Shaping a nanobody against a DUF124 protein

The target is the DUF124 domain-containing protein from Reyranella sp.

Target sequence: MQYLGALRGEGTLVGSDGQSFGHVDYDIDGFVSHTKEVVGSGELQMPPEALDLAFGRTDLVLQTEGGLSLALRFSGKRLANGSGAAHVDITAGLPPRQKWRRR

Starting nanobody, numbered sequentially rather than by an antibody scheme: QVQLQESGGGLVQAGGSLRLSCAASGTISSFVMMGWYRQAPGKEREFVATIYRDGSTLYADSVKGRFTISRDNAKNTVYLQMNSLKPEDTAVYYCAVLFYNPSAPNPFTEYWGQGTQVTVSS

Backbone model:
Amino acid sequence: MQYLGALRGEGTLVGSDGQSFGHVDYDIDGFVSHTKEVVGSGELQMPPEALDLAFGRTDLVLQTEGGLSLALRFSGKRLANGSGAAHVDITAGLPPRQKWRRR
Amino acid sequence: QVQLQESGGGLVQAGGSLRLSCAASGTISSFVMMGWYRQAPGKEREFVATIYRDGSTLYADSVKGRFTISRDNAKNTVYLQMNSLKPEDTAVYYCAVLFYNPSAPNPFTEYWGQGTQVTVSS
Repeated sequence: MQYLGALRGEGTLVGSDGQSFGHVDYDIDGFVSHTKEVVGSGELQMPPEALDLAFGRTDLVLQTEGGLSLALRFSGKRLANGSGAAHVDITAGLPPRQKWRRR
Repeated sequence: QVQLQESGGGLVQAGGSLRLSCAASGTISSFVMMGWYRQAPGKEREFVATIYRDGSTLYADSVKGRFTISRDNAKNTVYLQMNSLKPEDTAVYYCAVLFYNPSAPNPFTEYWGQGTQVTVSS
């Protein structure tokens, strides 16, 4: 895979039912796969109680303050008890490859 | 299908107020979120405010305390009340709606309005 760069910032995690899970900090790394698709994965940091409610849902979107809507799923197991950190895979909404490595 | 029509833009002096409206042709109660974004010449589009279906709201730091997002489900309309306007608020303002469709390859679909110009003179 070819590394494209990172998307870092703040946003809100929201369910398909319009439930807000509140503020998140995100750090997403982008890559171009051998099939020429842009893929991404990284971490969210959010209040532990909100993460407990959101974890395991498959209908989540991260709305970034930069205006992106990133569909995502949690990857792996729930981290340490009371942690606000979670690993995610981005399933849709990533910028095309030519938009990376900005600012 | 959802169509969005924005109105309420214009020219105003610094310290003034404007109210933007965004009328949706579909039911806005079925959206995930509805919001306002803006883009000034030579700049990237930036988030302004969002209202979620559960009624909660989020504002960009640059507009907190000056802008208020609200909705009127009976009129299928979302509003942005902009007070204490500054020249830095000059931009084209866009309404956007996010819908969920679990049957689509990308289940989150965005619809955007055409934009309305807001110009704040000093």

All structures and verdicts here come from computation, and none from measurement.

What happens with p.Asp54Gly and p.Leu98Val? In the binder's CDR2, Asp54 lies against target Gly18 and Gln19 and hydrogen-bonds to the backbone of Gly18 and Ser20. Leu98, in CDR3, touches target Val61.

Prediction: The pair is strongly disfavored by the calculation, and no reliable binding pose emerges. Glycine may loosen the CDR2 turn and valine may fall short of the target, but their effects cannot be separated.

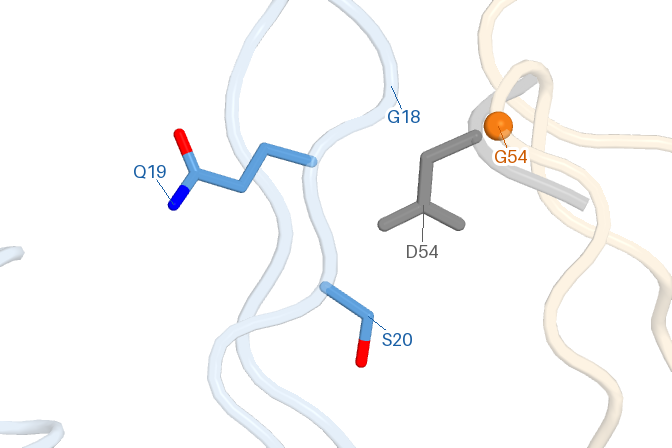
The p.Asp54Gly change, overlaid on the earlier pose near target Gly18, Gln19 and Ser20, with the old side chain gray, the new orange and the target blue. These views use one predicted model apiece and draw its polar contacts as dashes; only those that persist from model to model count as bonds in the text.

How does CDR2 respond to p.Tyr52Phe and p.Leu58Tyr? Binder Tyr52 covers target Thr12, Val14 and Ser20 and hydrogen-bonds to Thr12, which binder Leu58 only grazes.

Prediction: The modelled interaction gets stronger, and both changes are kept. Phe52 gives up the hydrogen bond but covers the same patch, while Tyr58 hydrogen-bonds to target His23 and Glu65. The longer, polar side chain at 58 plausibly helps, though neither change is tested alone.

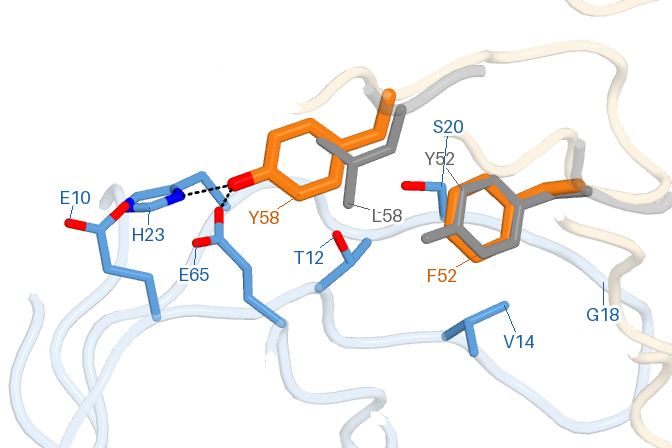
The p.Tyr52Phe and p.Leu58Tyr changes with target Thr12, Val14, Ser20, His23 and Glu65.

What does p.Val32His do in CDR1, where the binder's valine rests against target Val14 and Ser16?

Prediction: It greatly underperforms the best design so far in silico, leaving the binder's placement uncertain. A larger, polar ring probably fits poorly where the compact valine sits.

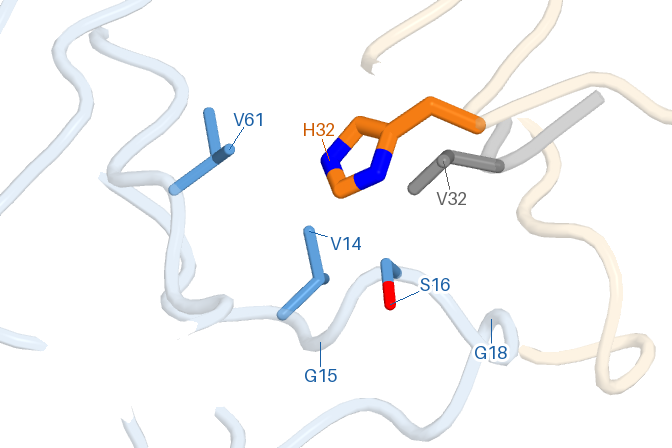
The p.Val32His change beside target Val14, Gly15 and Ser16.

Next door in CDR1, Met33 leans on target Gln63. What follows from p.Met33Asn?

Prediction: This change is predicted to be beneficial and is carried forward. Asn33 hydrogen-bonds to Gln63, which also gains contact with binder Leu98 and loses its hydrogen bond to binder Tyr37. An amide, able to donate and accept hydrogen bonds, seems a better partner for this glutamine than methionine is.

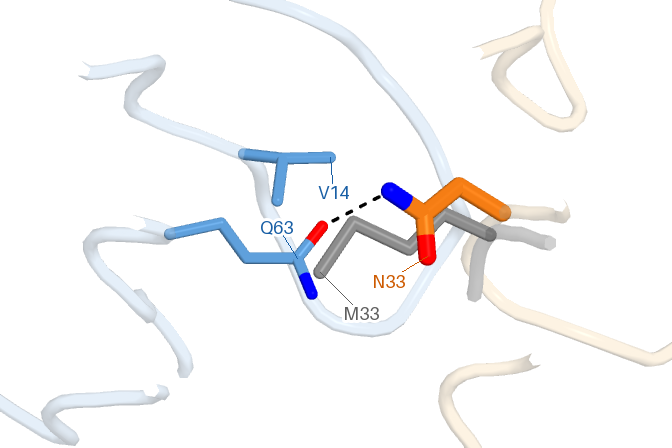
The p.Met33Asn change with target Val14 and Gln63.

How do p.Phe52Trp and p.Tyr100His fare together? Binder Phe52 sits on target Thr12, Val14 and Ser20, and Tyr100 in CDR3 meets target Ser16.

Prediction: The modelled interaction gets much weaker, with no dependable pose. Tryptophan may be too bulky for the patch, or histidine may cover Ser16 less well.

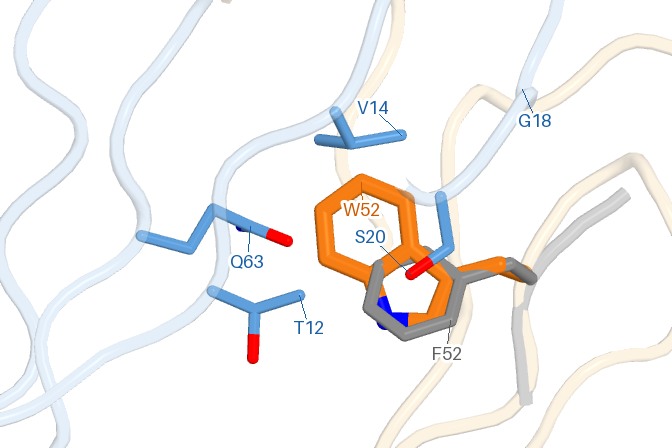
The p.Phe52Trp change, overlaid on the earlier pose near target Thr12, Val14 and Ser20.

Binder Tyr58 touches and hydrogen-bonds to target His23 and Glu65. What is the effect of p.Tyr58Arg?

Prediction: The calculation disfavors it, so tyrosine stays. Although arginine could in principle pair with Glu65, it instead contacts and hydrogen-bonds to target Thr12. Losing the link to His23 and Glu65 probably costs more than this returns.

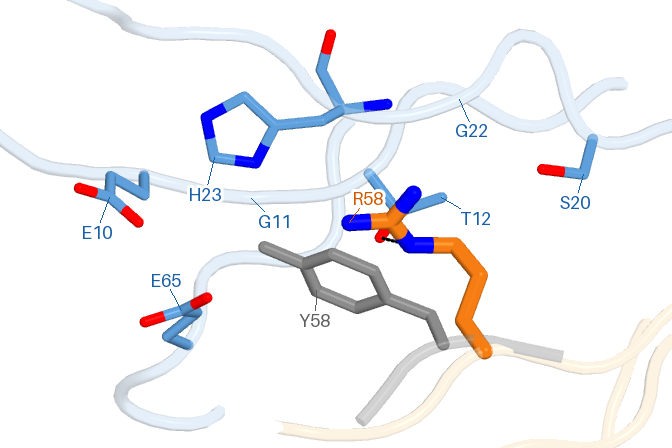
The p.Tyr58Arg change among target Thr12, His23 and Glu65.

What about p.Arg53Thr with p.Asp54Asn? These CDR2 residues hold the target loop from Asp17 to Ser20 through close packing and hydrogen bonds to its backbone.

Prediction: The pair is predicted to be highly deleterious and yields no trustworthy complex. Threonine lacks arginine's reach, and asparagine lacks the charge that suits aspartate to backbone NH groups, so either could weaken the hold.

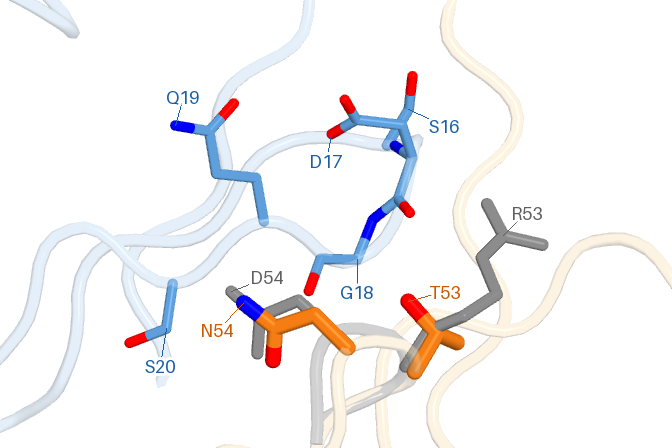
The p.Arg53Thr and p.Asp54Asn changes, overlaid on the earlier pose along target Ser16 to Ser20.

In CDR3, Pro107 makes no lasting target contact, while Glu110 touches and hydrogen-bonds to target Ser69. Where do p.Pro107Glu and p.Glu110Val lead?

Prediction: This design underperforms by a wide margin in silico. Glu107 finds no steady partner, and Val110 only brushes Ser69. Over in CDR2, Asp54 loses its contacts with target Gly18 and Gln19, suggesting that removing a rigid proline, a polar contact or both affects how the whole binder sits.

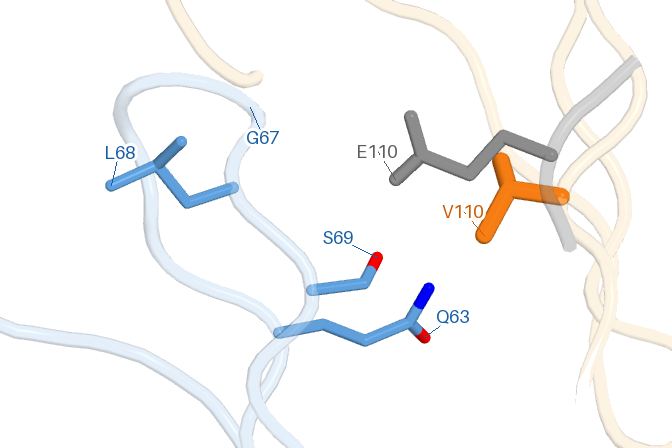
The p.Glu110Val change near target Gln63 and Ser69.

What comes of p.Phe52Val and p.Ser56Asn in CDR2? The phenyl ring spans target Thr12, Val14 and Ser20, whereas the binder's serine scarcely reaches Ser20.

Prediction: The calculation strongly disfavors the pair and cannot place the binder with confidence. Valine may leave much of the patch uncovered, though Asn56 could also contribute.

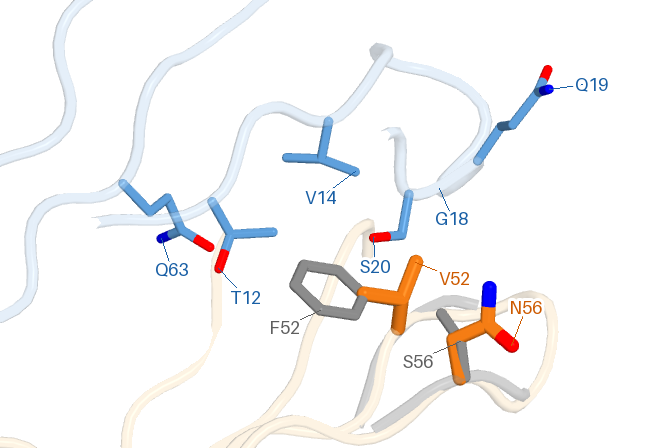
The p.Phe52Val and p.Ser56Asn changes, overlaid on the earlier pose near target Thr12, Val14 and Ser20.

How does CDR3 take p.Phe99Leu and p.Glu110Gln? Binder Phe99 has no consistent contact with the target, and Glu110 hydrogen-bonds to target Ser69.

Prediction: The design outperforms the best design so far in silico and replaces it. Leu99 likewise has no steady contact, while Gln110 trades Ser69 for a hydrogen bond to target Gln63. Another neutral amide may suit that glutamine, but an indirect effect of Leu99 remains possible.

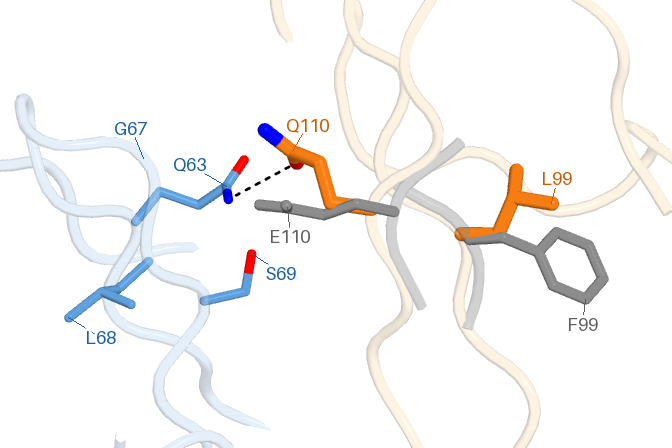
The p.Phe99Leu and p.Glu110Gln changes with target Gln63 and Ser69.

What if p.Phe52His is combined with p.Arg53Pro? Binder Phe52 covers the patch around target Val14, and Arg53 hydrogen-bonds to the backbone of target Ser16 and Asp17.

Prediction: A far weaker modelled interaction results, without a settled pose. Histidine makes the ring more polar, while proline removes hydrogen-bond donors and constrains the backbone. Either might disrupt CDR2.

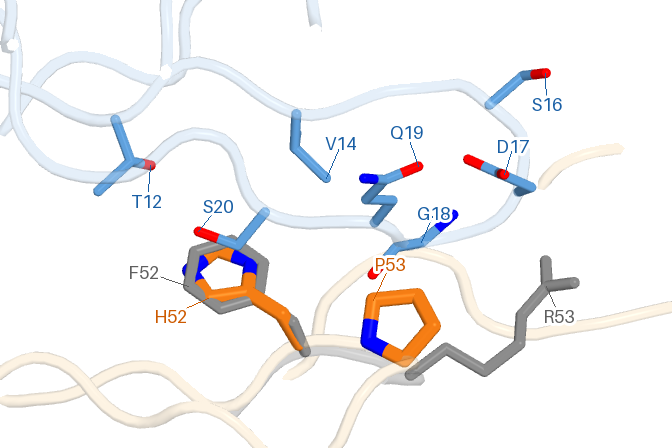
The p.Phe52His and p.Arg53Pro changes, overlaid on the earlier pose near target Val14, Ser16 and Asp17.

The binder's Phe52 ring lies on target Thr12, Val14 and Ser20, and its Tyr100 ring on target Ser16. How do p.Phe52Leu and p.Tyr100Asn compare?

Prediction: Together they are predicted to be severely deleterious, and no convincing pose is found. Flat aromatic surfaces may matter at one or both sites.

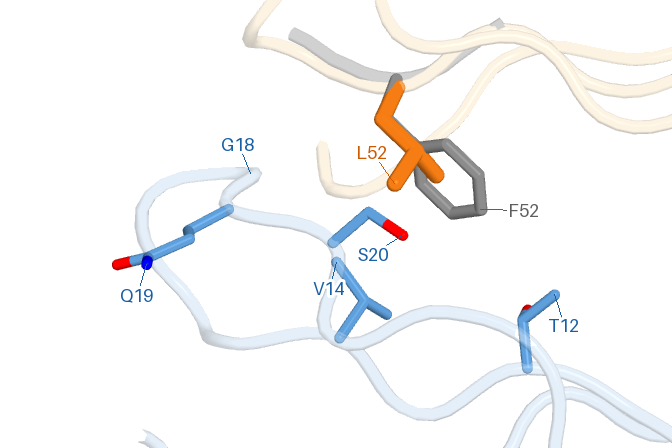
The p.Phe52Leu change, overlaid on the earlier pose near target Thr12, Val14 and Ser20.

What do p.Val32Tyr and p.Asn33Thr bring to CDR1? Its valine touches target Val14 and Ser16, and its asparagine hydrogen-bonds to target Gln63.

Prediction: The design is heavily disfavored by the calculation, and its pose is unresolved. Tyrosine may crowd position 32, as proposed for histidine, and threonine may be too short to reach Gln63.

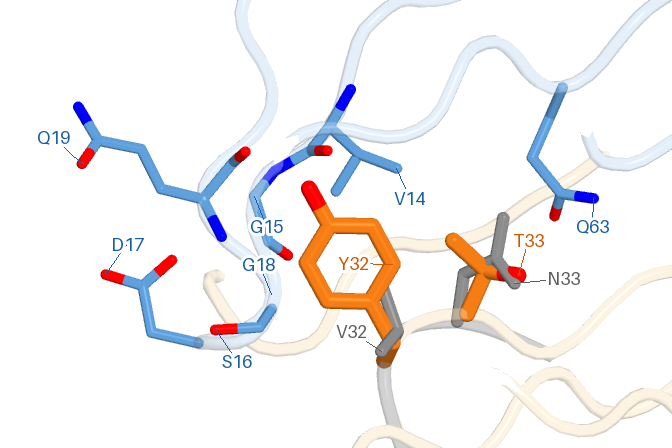
The p.Val32Tyr and p.Asn33Thr changes, overlaid on the earlier pose near target Val14, Ser16 and Gln63.

Binder Phe52 still covers target Thr12, Val14 and Ser20, while Leu98 now only skims target Val61, Gln63 and Ser69. What results from p.Phe52Tyr and p.Leu98Met?

Prediction: The modelled interaction weakens sharply. Tyr52 keeps only Val14 of that patch and hydrogen-bonds to Gln63, Met98 settles against Ser69, and binder Arg53 loses contact with target Gly18. Since the starting design accommodates Tyr52, the cause may be methionine or the combination in this altered binder.

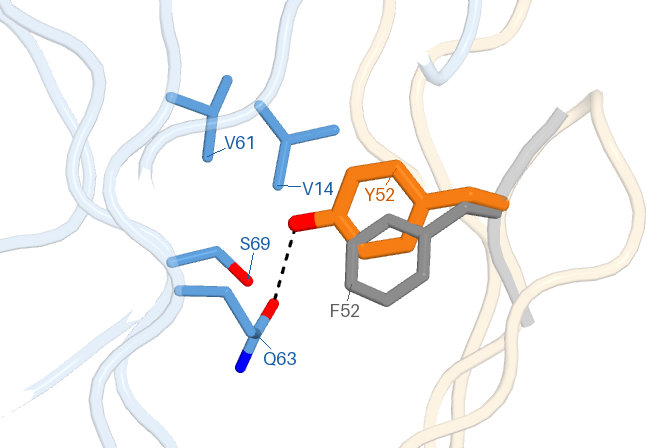
The p.Phe52Tyr change near target Val14 and Gln63, with the old binder overlaid on the new pose.

What does p.Asp54Thr do alone, where the binder's aspartate engages target Gly18, Gln19 and the Ser20 backbone?

Prediction: It is predicted to be strongly deleterious, with no reliable placement. This single change points to the aspartate itself, whose short carboxylate side chain probably fits the target loop in a way that branched, neutral threonine cannot.

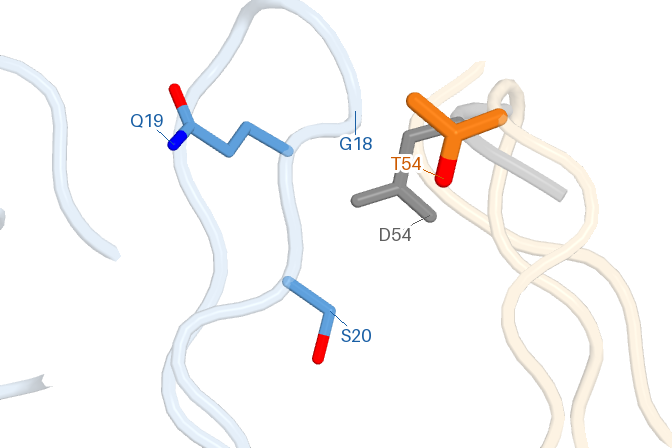
The p.Asp54Thr change, overlaid on the earlier pose near target Gly18, Gln19 and Ser20.

With binder Asp54 on that same loop and Leu98 lightly touching target Val61, Gln63 and Ser69, how do p.Asp54Glu and p.Leu98Lys perform?

Prediction: They greatly underperform in silico, and the binder adopts a different pose. Glu54 hydrogen-bonds to target His87, while Lys98 forms salt bridges with target Asp27 and Asp29 but lies near the like-charged Arg8. A longer acid or an added positive charge may fit the original site poorly, and the new salt bridges apparently do not compensate.

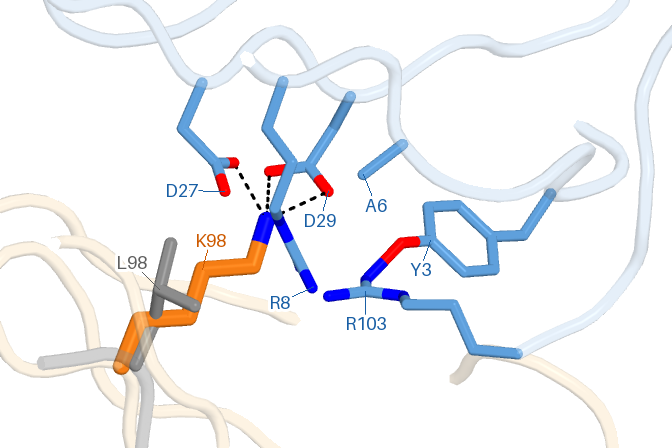
The p.Leu98Lys change near target Arg8, Asp27 and Asp29, with the old binder overlaid on the new pose.

Binder Arg53 lies along target Asp17 and Gly18 and hydrogen-bonds to the backbone of Ser16 and Asp17. What happens with p.Arg53Leu?

Prediction: The calculation strongly disfavors it and gives no credible pose. Leucine offers nonpolar surface but no side-chain hydrogen bonds, which suggests that arginine's reach and polar tip matter here.

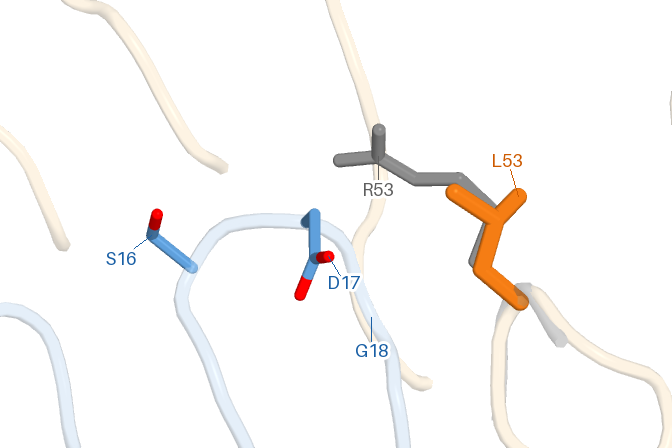
The p.Arg53Leu change, overlaid on the earlier pose near target Ser16, Asp17 and Gly18.

The best design overall carries p.Met33Asn, p.Tyr52Phe, p.Leu58Tyr, p.Phe99Leu and p.Glu110Gln. It far outperforms the starting nanobody in silico, and its interface is predicted with confidence.

Final sequence: QVQLQESGGGLVQAGGSLRLSCAASGTISSFVNMGWYRQAPGKEREFVATIFRDGSTYYADSVKGRFTISRDNAKNTVYLQMNSLKPEDTAVYYCAVLLYNPSAPNPFTQYWGQGTQVTVSS

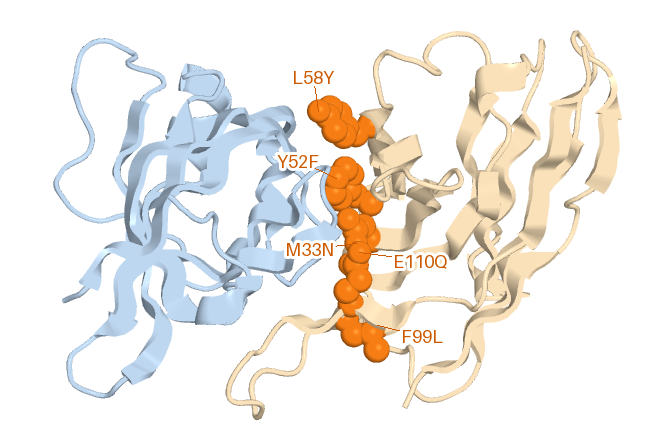
The final complex, with the target pale blue, the binder pale orange and side chains that differ from the start as orange spheres.

The predictions favor a binder whose CDR2 holds the backbone of the target's Ser16 to Ser20 loop with Arg53 and Asp54, lays Phe52 across target Thr12, Val14 and Ser20, and extends Tyr58 to target His23 and Glu65. They also favor a compact Val32 against target Val14 and Ser16, and neutral amides facing target Gln63: Asn33 and, less certainly, Gln110.

In CDR3, Tyr100 rests on target Ser16, though it is never changed alone. Other modelled contacts go untested: binder Phe108 lies among target Ser16, Asp59, Leu60, Val61 and Ala71, binder Asn106 meets target Ala92, and framework Tyr37 and Phe47 engage target Thr64, Glu65 and Gly67.

The calculations argue against bulky rings at binder position 32, arginine at 58, and replacing Arg53 or Asp54. Every design that replaces Phe52 or Leu98 is also disfavored, although each carries a second change that may share the blame.